# Tuning a nanobody against a cupin domain protein

The target is an (S)-ureidoglycine aminohydrolase cupin domain-containing protein from Alphaproteobacteria.

Target sequence: MSTPHWPKASAVELEDWGAGSNTLAGSPRASGKVLAQNPDGSSECGLWACTPGTRKVTFGADEFCHFLSGRGSYVHDDGEEIAVEADTLVFFPAGWTGISIITQTLTKAFMCR

Starting nanobody, numbered sequentially along the chain: QWQLVESGGGLVQAGGSLRLSCTASGFTLSDYSMGWYRQTAGNEREWVAFINRGGNTYYADSVKGRFTISRDNAKNTVYLQMNSLKPEDTAVYYCAATRSLIVRYNEDYYPYWGQGTPVTVSS

Predicted structure:
Amino acid sequence: MSTPHWPKASAVELEDWGAGSNTLAGSPRASGKVLAQNPDGSSECGLWACTPGTRKVTFGADEFCHFLSGRGSYVHDDGEEIAVEADTLVFFPAGWTGISIITQTLTKAFMCR
Amino acid sequence: QWQLVESGGGLVQAGGSLRLSCTASGFTLSDYSMGWYRQTAGNEREWVAFINRGGNTYYADSVKGRFTISRDNAKNTVYLQMNSLKPEDTAVYYCAATRSLIVRYNEDYYPYWGQGTPVTVSS
């Protein structure tokens, strides 16, 4: 057996995940890759990127994020604003709902359960 | 070339039932989790149901107890059984596929989408 690993996250080729009907402004497009999953499917990790724009977002699972590059903010429905840039960490609990505002293509590594 | 094709939509009276099918070609559904979404004109797609590769199922609150998602990997097909239909269930229904095992409301985790099948529920 071997331990899954990626020496450079930026070298991982991302799959086009498309634009969505949840777009509020601009023309944001997501891309990403599911990198690893535990056998029973209760957790997974991967990479994600999204180009500038504003989207409605809902986190359906707890998601721990390490933002790798770019700039934006996440605004919860209750008004809380979280600015994100390279090296920002955020834990989004399941049910977190709001908008994302991306001003420079945002990339992250994530783990969710 | 891969494809997801929905079928089984149509016109039905309130209280009735429909079974939607989504058949994949060009890839093996057992490697994917599947979701159903629906969309009315001028609105974003609304998540309806999700079944992961392991068979765990999840539903939006608006359809719990009325809709059932299931899969038949041998037929490369996922189903949405819709019972006790209401006029507010009227929409175009889409199936979508993802490598993710975790339920996803956000469309951007689904790289693969079908063309949609219209469902109209009359009063």
């Amino acid at each position: 057996m071997s331990t899954p690993h990626w020496p450079k996250a930026s070298a991982v080729e991302l799959e086009d995940w498309g634009a969505g009907s949840n777009t509020l402004a601009g023309s944001p497009r997501a891309s990403g890759k599911v990198l690893a999953q535990n056998p029973d499917g209760s957790s997974e990790c991967g990479l994600w990127a999204c180009t500038p724009g504003t989207r409605k977002v809902t986190f359906g699972a707890d998601e721990f994020c390490h933002f790798l590059s770019g700039r934006g903010s996440y605004v919860h429905d209750d008004g809380e604003e979280i600015a994100v840039e390279a090296d920002t960490l955020v834990f989004f609990p399941a049910g977190w709902t709001g908008i994302s505002i991306i001003t420079q293509t945002l990339t992250k590594a994530f783990m969710c359960r | 070339q891969w494809q997801l094709v929905e079928s089984g939509g149509g016109l039905v009276q309130a209280g009735g039932s429909l079974r939607l099918s989504c058949t994949a070609s060009g890839f093996t559904l057992s490697d994917y989790s599947m979701g159903w979404y629906r969309q009315t004109a001028g609105n974003e797609r609304e998540w309806v149901a999700f079944i992961n590769r392991g068979g765990n199922t999840y539903y939006a609150d608006s359809v719990k107890g009325r809709f059932t998602i299931s899969r038949d990997n041998a037929k490369n097909t996922v189903y949405l059984q819709m019972n006790s239909l209401k006029p507010e269930d009227t929409a175009v229904y889409y199936c979508a596929a993802t490598r993710s095992l975790i339920v996803r409301y956000n469309e951007d985790y689904y790289p693969y989408w079908g063309q949609g099948t219209p469902v109209t529920v009359s009063s």

All structures and outcomes here come from comparing computed predictions, not from measurements.

## Round 1: Tyr109→Leu

Q: With Tyr109→Leu in its CDR3 loop, does the nanobody hold onto the target as well as before?

A: No, it is predicted to hold less well. Tyr109 rests against target Trp17 and Phe110 and hydrogen-bonds to target Glu63. Leucine yields no reliable pose, plausibly because it offers neither the flat ring nor the hydroxyl. The starting design remains the reference, the design to beat.

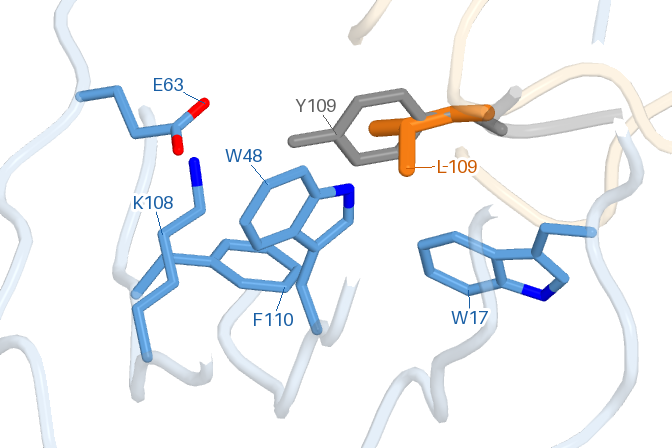
Tyr109→Leu, with the old side chain gray, the new one orange and target residues, including Trp17, Glu63 and Phe110, blue. The close-ups each come from a single predicted structure, whose polar contacts are dashed; the text counts only contacts that most of the models share.

## Round 2: Arg99→Tyr and Tyr105→Leu

Q: Do Arg99→Tyr and Tyr105→Leu, both in CDR3, improve on the reference?

A: No, predicted binding is on par. Tyr99 keeps the backbone hydrogen bond to target Gln37 and adds packing there and on Val34. Leu105 covers target Thr58 and Gly60 as tyrosine does. Elsewhere, binder Glu107 loses packing and Asp108 loses a hydrogen bond, perhaps offsetting the gain. Neither mutation is kept.

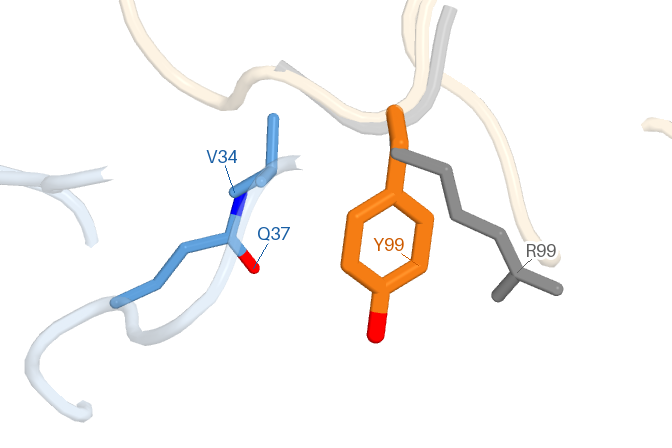
Arg99→Tyr beside target Val34 and Gln37.

## Round 3: Asp108→Glu

Q: Is Asp108→Glu in CDR3 an upgrade?

A: No, it is a predicted downgrade and is dropped. Asp108 forms a salt bridge with target Arg55, hydrogen-bonds to Trp48 and touches Ala30. Glutamate preserves the charge, yet the binder cannot be placed with confidence, suggesting that the extra length fits poorly.

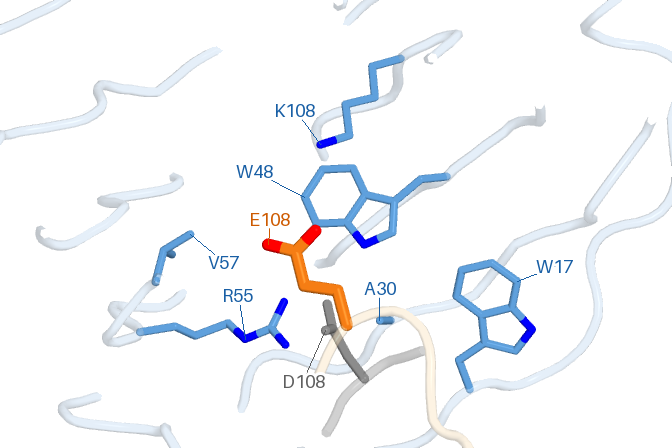
Asp108→Glu among target Ala30, Trp48 and Arg55.

## Round 4: Tyr110→Leu

Q: Could Tyr110→Leu in CDR3 strengthen binding?

A: No, it is expected to weaken binding, so tyrosine stays. Tyr110 only grazes target Trp17, yet leucine leaves the pose uncertain. The contacts do not explain this result.

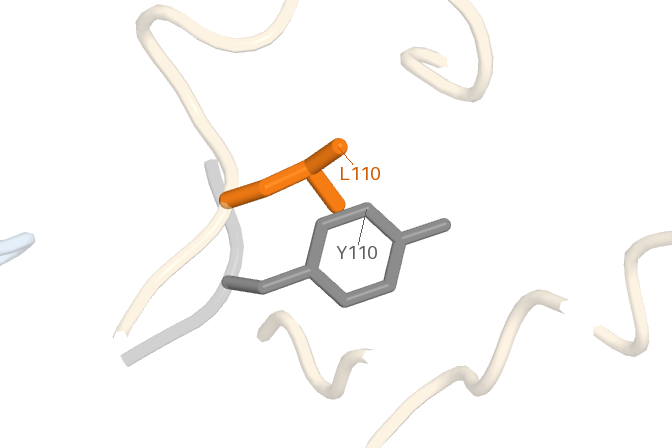
Tyr110→Leu, with no target residue near enough to draw.

## Round 5: Arg99→Gly and Asp108→Thr

Q: A quick check on Arg99→Gly with Asp108→Thr: gain, loss or wash?

A: A predicted loss, and the reference stands. The original residues bond to target Gln37 through the backbone at 99, and to Trp48 and Arg55 through the side chain at 108. The variant has no dependable pose. Glycine may loosen the loop and threonine cannot form a salt bridge, but their effects are not separable.

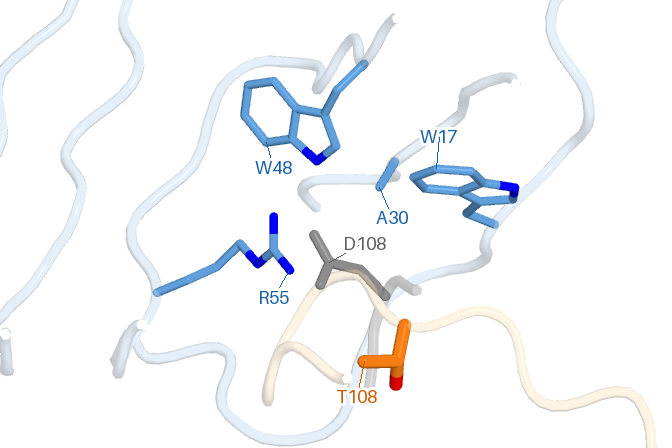
Asp108→Thr near target Ala30, Trp48 and Arg55.

## Round 6: Arg99→Ile and Glu107→Thr

Q: Do Arg99→Ile and Glu107→Thr in CDR3 leave affinity intact?

A: No, predicted affinity drops, and both are discarded. In the reference, Arg99 bonds to target Gln37, while Glu107 lies along target Gly20 and Ser21, hydrogen-bonding to the serine's backbone and side chain. Threonine may be too short for that job, though without a trustworthy pose either mutation could be responsible.

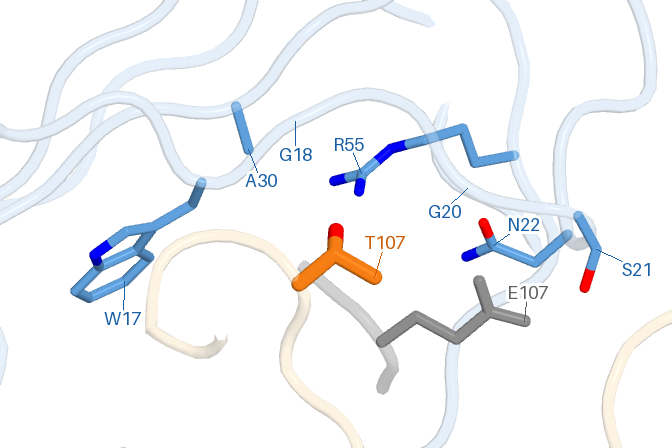
Glu107→Thr laid onto the earlier pose, near target Gly20, Ser21 and Asn22.

## Round 7: Asn106→Phe, Asp108→Glu and Tyr110→Phe

Q: With Asn106→Phe, Asp108→Glu and Tyr110→Phe in CDR3, does the binder grip as well as before?

A: No, the predicted grip is weaker, and no clear pose emerges. Phenylalanine cannot reproduce the hydrogen bond from Asn106 to the backbone of target Thr58, while Tyr110 has little contact to lose. Asp108→Glu is already unfavorable alone and might account for the result. None is kept.

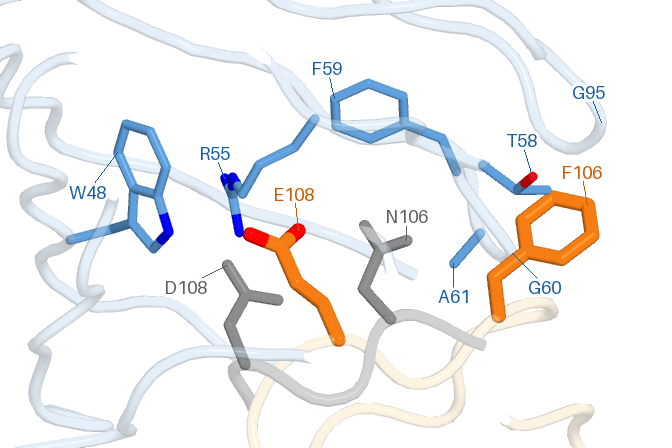
Asp108→Glu and Asn106→Phe laid onto the earlier pose, near target Trp48, Arg55 and Thr58.

## Round 8: Ser100→Arg, Ile102→Trp and Glu107→Arg

Q: Is the CDR3 combination of Ser100→Arg, Ile102→Trp and Glu107→Arg an improvement?

A: No, it is a predicted step backward and is set aside. Ser100 hydrogen-bonds to target Glu44, Ile102 nestles among target Ser42, Glu44, Cys112 and Arg113, and Glu107 holds target Ser21. The variant finds no convincing pose. Three larger side chains, one with a reversed charge, may be more than this surface accommodates.

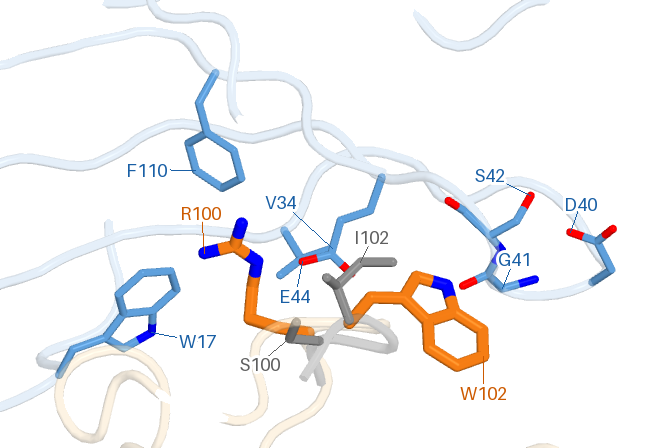
Ile102→Trp and Ser100→Arg laid onto the earlier pose, near target Trp17, Ser42 and Glu44.

## Round 9: Leu101→Val

Q: Is Leu101→Val in CDR3 an upgrade over the reference?

A: Yes, it is a predicted upgrade and becomes the new reference. Both residues pack against target Gln37 and Gly41 and make a backbone hydrogen bond to target Glu44, so the contacts do not explain the gain. One possibility is that valine, which branches close to the backbone, steadies an extended conformation.

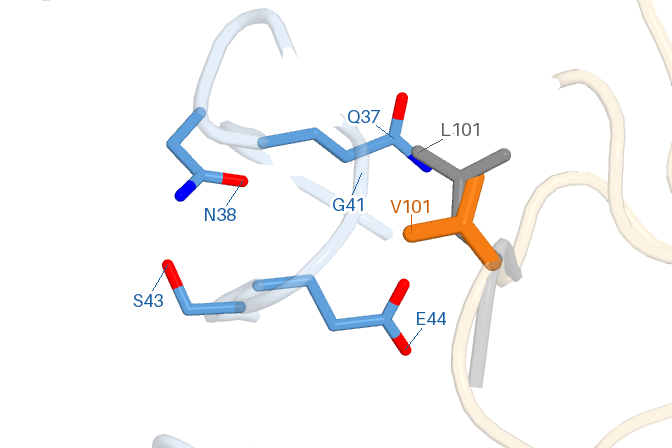
Leu101→Val beside target Gln37, Gly41 and Glu44.

## Round 10: Val103→Pro, Asn106→Asp and Asp108→Val

Q: Could Val103→Pro, Asn106→Asp and Asp108→Val in CDR3 boost binding?

A: Yes, a boost is predicted, and all three carry forward. Asn106 only brushes the target in the current reference, whereas Asp106 hydrogen-bonds to target Asn22 and forms a salt bridge with Arg55. Position 108 gives up its own bridge to that arginine, and valine packs against target Ala19, Ala30 and Arg55. Position 103 goes from skimming target Gly60 and Ala61 to no consistent contact.

In effect, the negative charge moves two places along the loop, which may free position 108 for nonpolar packing. No single mutation can claim the credit.

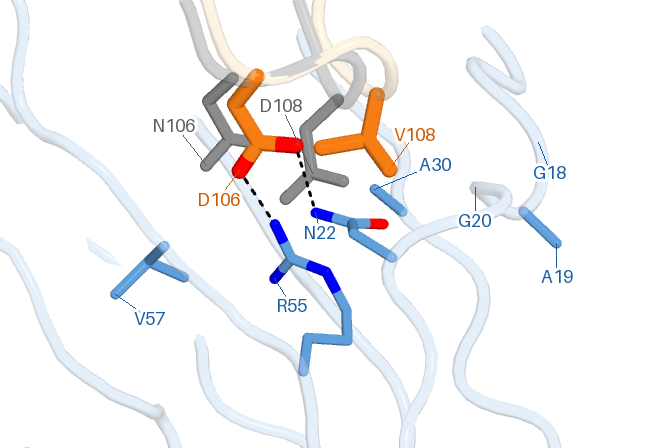
Asp108→Val and Asn106→Asp among target Ala19, Asn22, Ala30 and Arg55.

## Round 11: Ser100→Gly and Arg104→Ser

Q: Ser100→Gly with Arg104→Ser in CDR3: gain, loss or wash?

A: A large predicted loss, so the reference stays. Ser100 hydrogen-bonds to target Glu44, and Arg104 forms salt bridges with target Glu44 and Glu63. The variant has no reliable pose. Leaving these acids without a positive partner is a plausible cause, and glycine's flexibility could contribute.

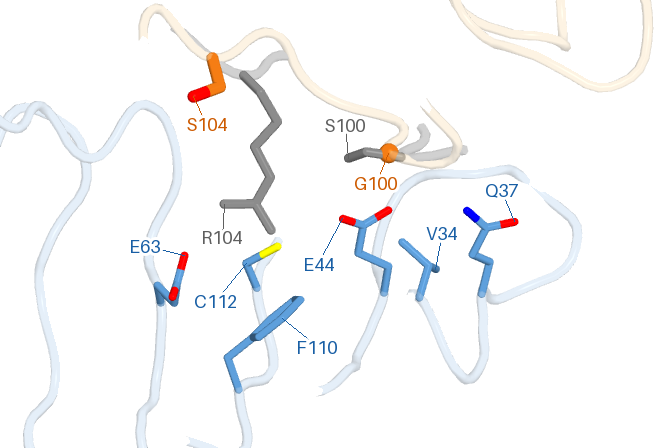
Arg104→Ser and Ser100→Gly laid onto the earlier pose, near target Glu44 and Glu63.

## Round 12: Pro111→Lys

Q: Does Pro111→Lys in CDR3 preserve affinity?

A: No, predicted affinity falls sharply, and proline stays. Pro111 lies against target Glu15 and Trp17. Lysine keeps the Trp17 packing and adds a backbone hydrogen bond there, while binder Arg99 gains a salt bridge to target Glu15. However, the binder's framework residues Glu44 and Arg45 lose contacts with target Ser21 and Asn22, which may outweigh the additions.

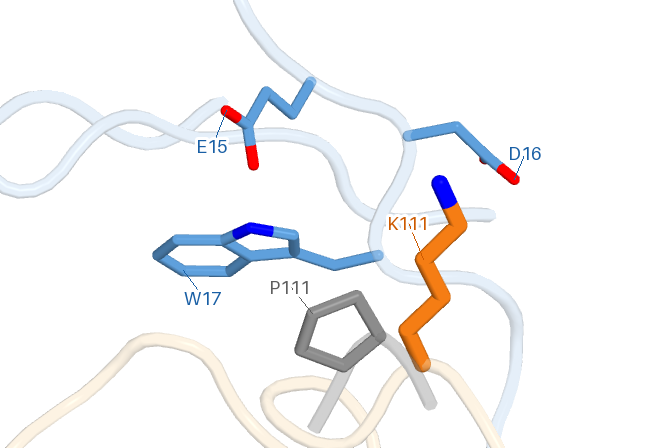
Pro111→Lys beside target Glu15, Asp16 and Trp17.

## Round 13: Glu107→Thr and Tyr109→Pro

Q: Does the binder hold on as well with Glu107→Thr and Tyr109→Pro?

A: No, it is predicted to hold less well, and neither is kept. The pose shifts, and position 107 leaves target Gly20 and Ser21 for Trp17 and Trp48, the residues that Tyr109 covers in the reference. Pro109 makes no lasting contact, and the framework loses bonds to target Lys56 and Ser21. A few new contacts elsewhere apparently fail to compensate.

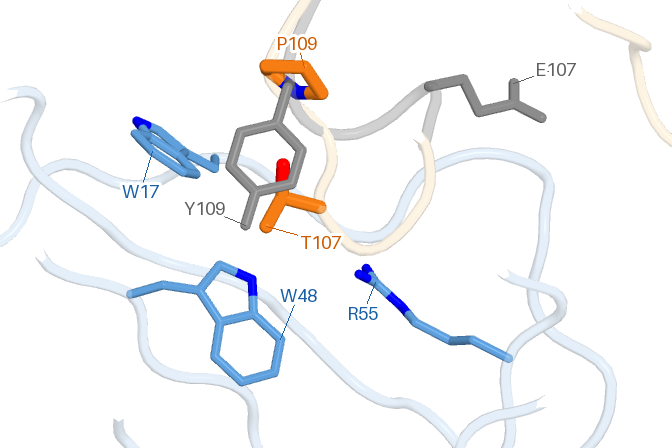
Glu107→Thr and Tyr109→Pro near target Trp17, Trp48 and Arg55, with the old binder laid onto the new pose.

## Round 14: Ser100→Leu and Tyr105→Phe

Q: Are Ser100→Leu and Tyr105→Phe an improvement over the reference?

A: Yes, predicted binding improves, and both join the reference. Leu100 trades serine's hydrogen bond for packing against target Trp17, Val34, Glu44 and Phe110, while Phe105 keeps the contacts with target Thr58 and Gly60. Binder Ile102 gains a backbone hydrogen bond to target Glu44, though Arg104 loses its bridge to target Glu63. Filling a largely hydrophobic patch is an appealing explanation, but leucine is not tested alone.

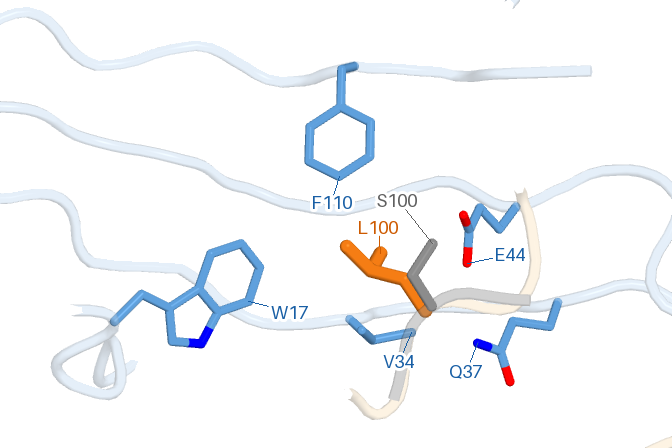
Ser100→Leu among target Trp17, Val34, Glu44 and Phe110.

## Round 15: Arg99→Phe

Q: Is Arg99→Phe an upgrade?

A: No, it is a steep predicted downgrade and is discarded. Arg99 bonds to target Gln37 through its backbone, which phenylalanine could also do, yet the pose becomes uncertain. The contacts offer no explanation. Tyrosine is tolerated here in round 2, so the surrounding sequence may matter.

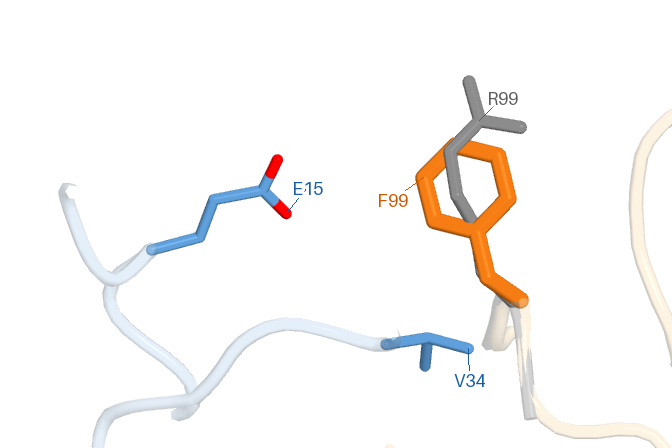
Arg99→Phe near target Glu15 and Val34.

## Round 16: Phe105→Ile and Pro111→Arg

Q: Could Phe105→Ile with Pro111→Arg strengthen binding?

A: Yes, stronger binding is predicted, and this becomes the reference. Ile105 still covers target Thr58 and Gly60. Arg111 retains the packing against target Trp17 and adds a hydrogen bond to the backbone of Asp16, while binder Val108 gains a backbone hydrogen bond with target Gly18. Given lysine's result at 111, positive charge alone seems insufficient. Arginine's reach may help, or the gain may come from Ile105.

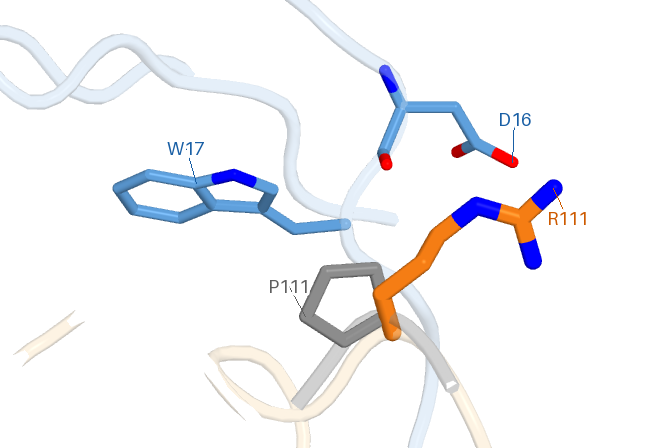
Pro111→Arg beside target Asp16 and Trp17.

## Round 17: Arg99→Lys and Leu100→Phe

Q: Is Arg99→Lys with Leu100→Phe a gain, a loss or a wash?

A: A large predicted loss, and neither is kept. Lys99 preserves the backbone bond to target Gln37. Phe100 touches target Trp17 and Val34 but loses leucine's contacts with Glu44 and Phe110. Some contacts appear elsewhere, but framework Arg45 lets go of target Ser21. The rigid ring may fit poorly, although lysine could share the blame.

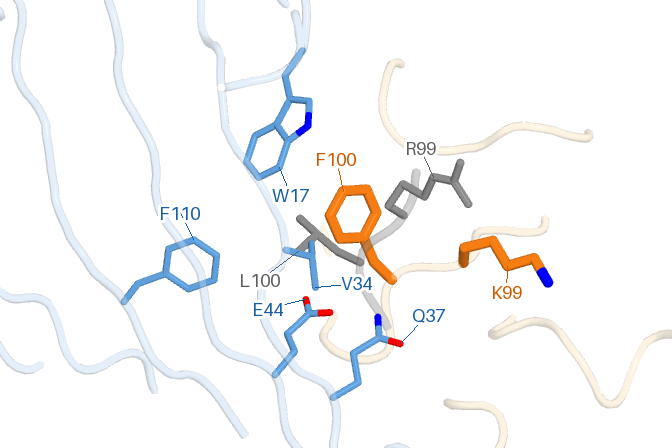
Leu100→Phe and Arg99→Lys near target Trp17, Val34 and Gln37.

## Round 18: Arg99→Tyr, Ile102→Tyr and Arg111→Lys

Q: Do Arg99→Tyr, Ile102→Tyr and Arg111→Lys leave affinity intact?

A: No, predicted affinity drops steeply, and the reference stands. Ile102 fits against target Ser42, Ser43, Glu44, Cys112 and Arg113, where tyrosine may be too bulky. The two replaced arginines bond to target Gln37 and Asp16. With three changes and no credible pose, the cause remains open.

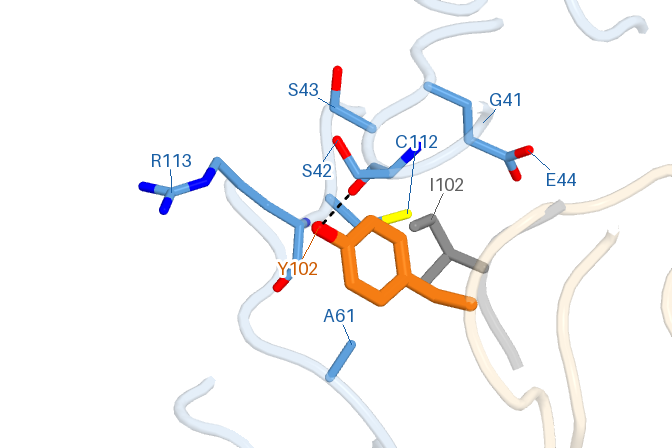
Ile102→Tyr among target Ser42, Glu44, Cys112 and Arg113.

## What this target wants from a binder

The best design comes from round 16 and is predicted to bind far better than the start. It carries Ser100→Leu, Leu101→Val, Val103→Pro, Tyr105→Ile, Asn106→Asp, Asp108→Val and Pro111→Arg.

Final sequence: QWQLVESGGGLVQAGGSLRLSCTASGFTLSDYSMGWYRQTAGNEREWVAFINRGGNTYYADSVKGRFTISRDNAKNTVYLQMNSLKPEDTAVYYCAATRLVIPRIDEVYYRYWGQGTPVTVSS

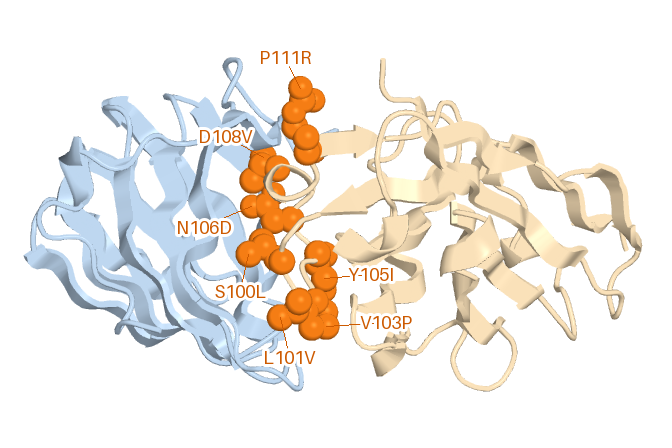
The whole final complex, with the target pale blue, the binder pale orange and side chains that differ from the start as orange spheres.

CDR3 carries the modelled interface, supported by framework Arg45 on target Ser21 and CDR2 Arg53 on target Gln37. The predictions favor an aliphatic run of Leu100, Val101 and Ile102 around target Glu44, with leucine reaching target Trp17, Val34 and Phe110. Binder position 105 appears more permissive, since aromatic and aliphatic side chains alike cover target Thr58 and Gly60.

Around this core, the predictions favor well-placed polar partners: Arg104 for target Glu44, Asp106 for target Arg55 and Asn22, Glu107 for target Ser21, and Arg111 for the backbone of target Asp16. They also favor a compact valine at 108 when 106 supplies the negative charge, and keeping Tyr109 against target Trp17 and Trp48.

Single mutations argue against glutamate at 108, leucine at 109 or 110, lysine at 111 and phenylalanine at 99. Combined mutations warn, less conclusively, against large rings at 100 or 102 and against replacing Arg104 or Glu107. Binder Arg99 and Tyr110 are best left alone, as the predictions can be more sensitive to them than their sparse contacts suggest.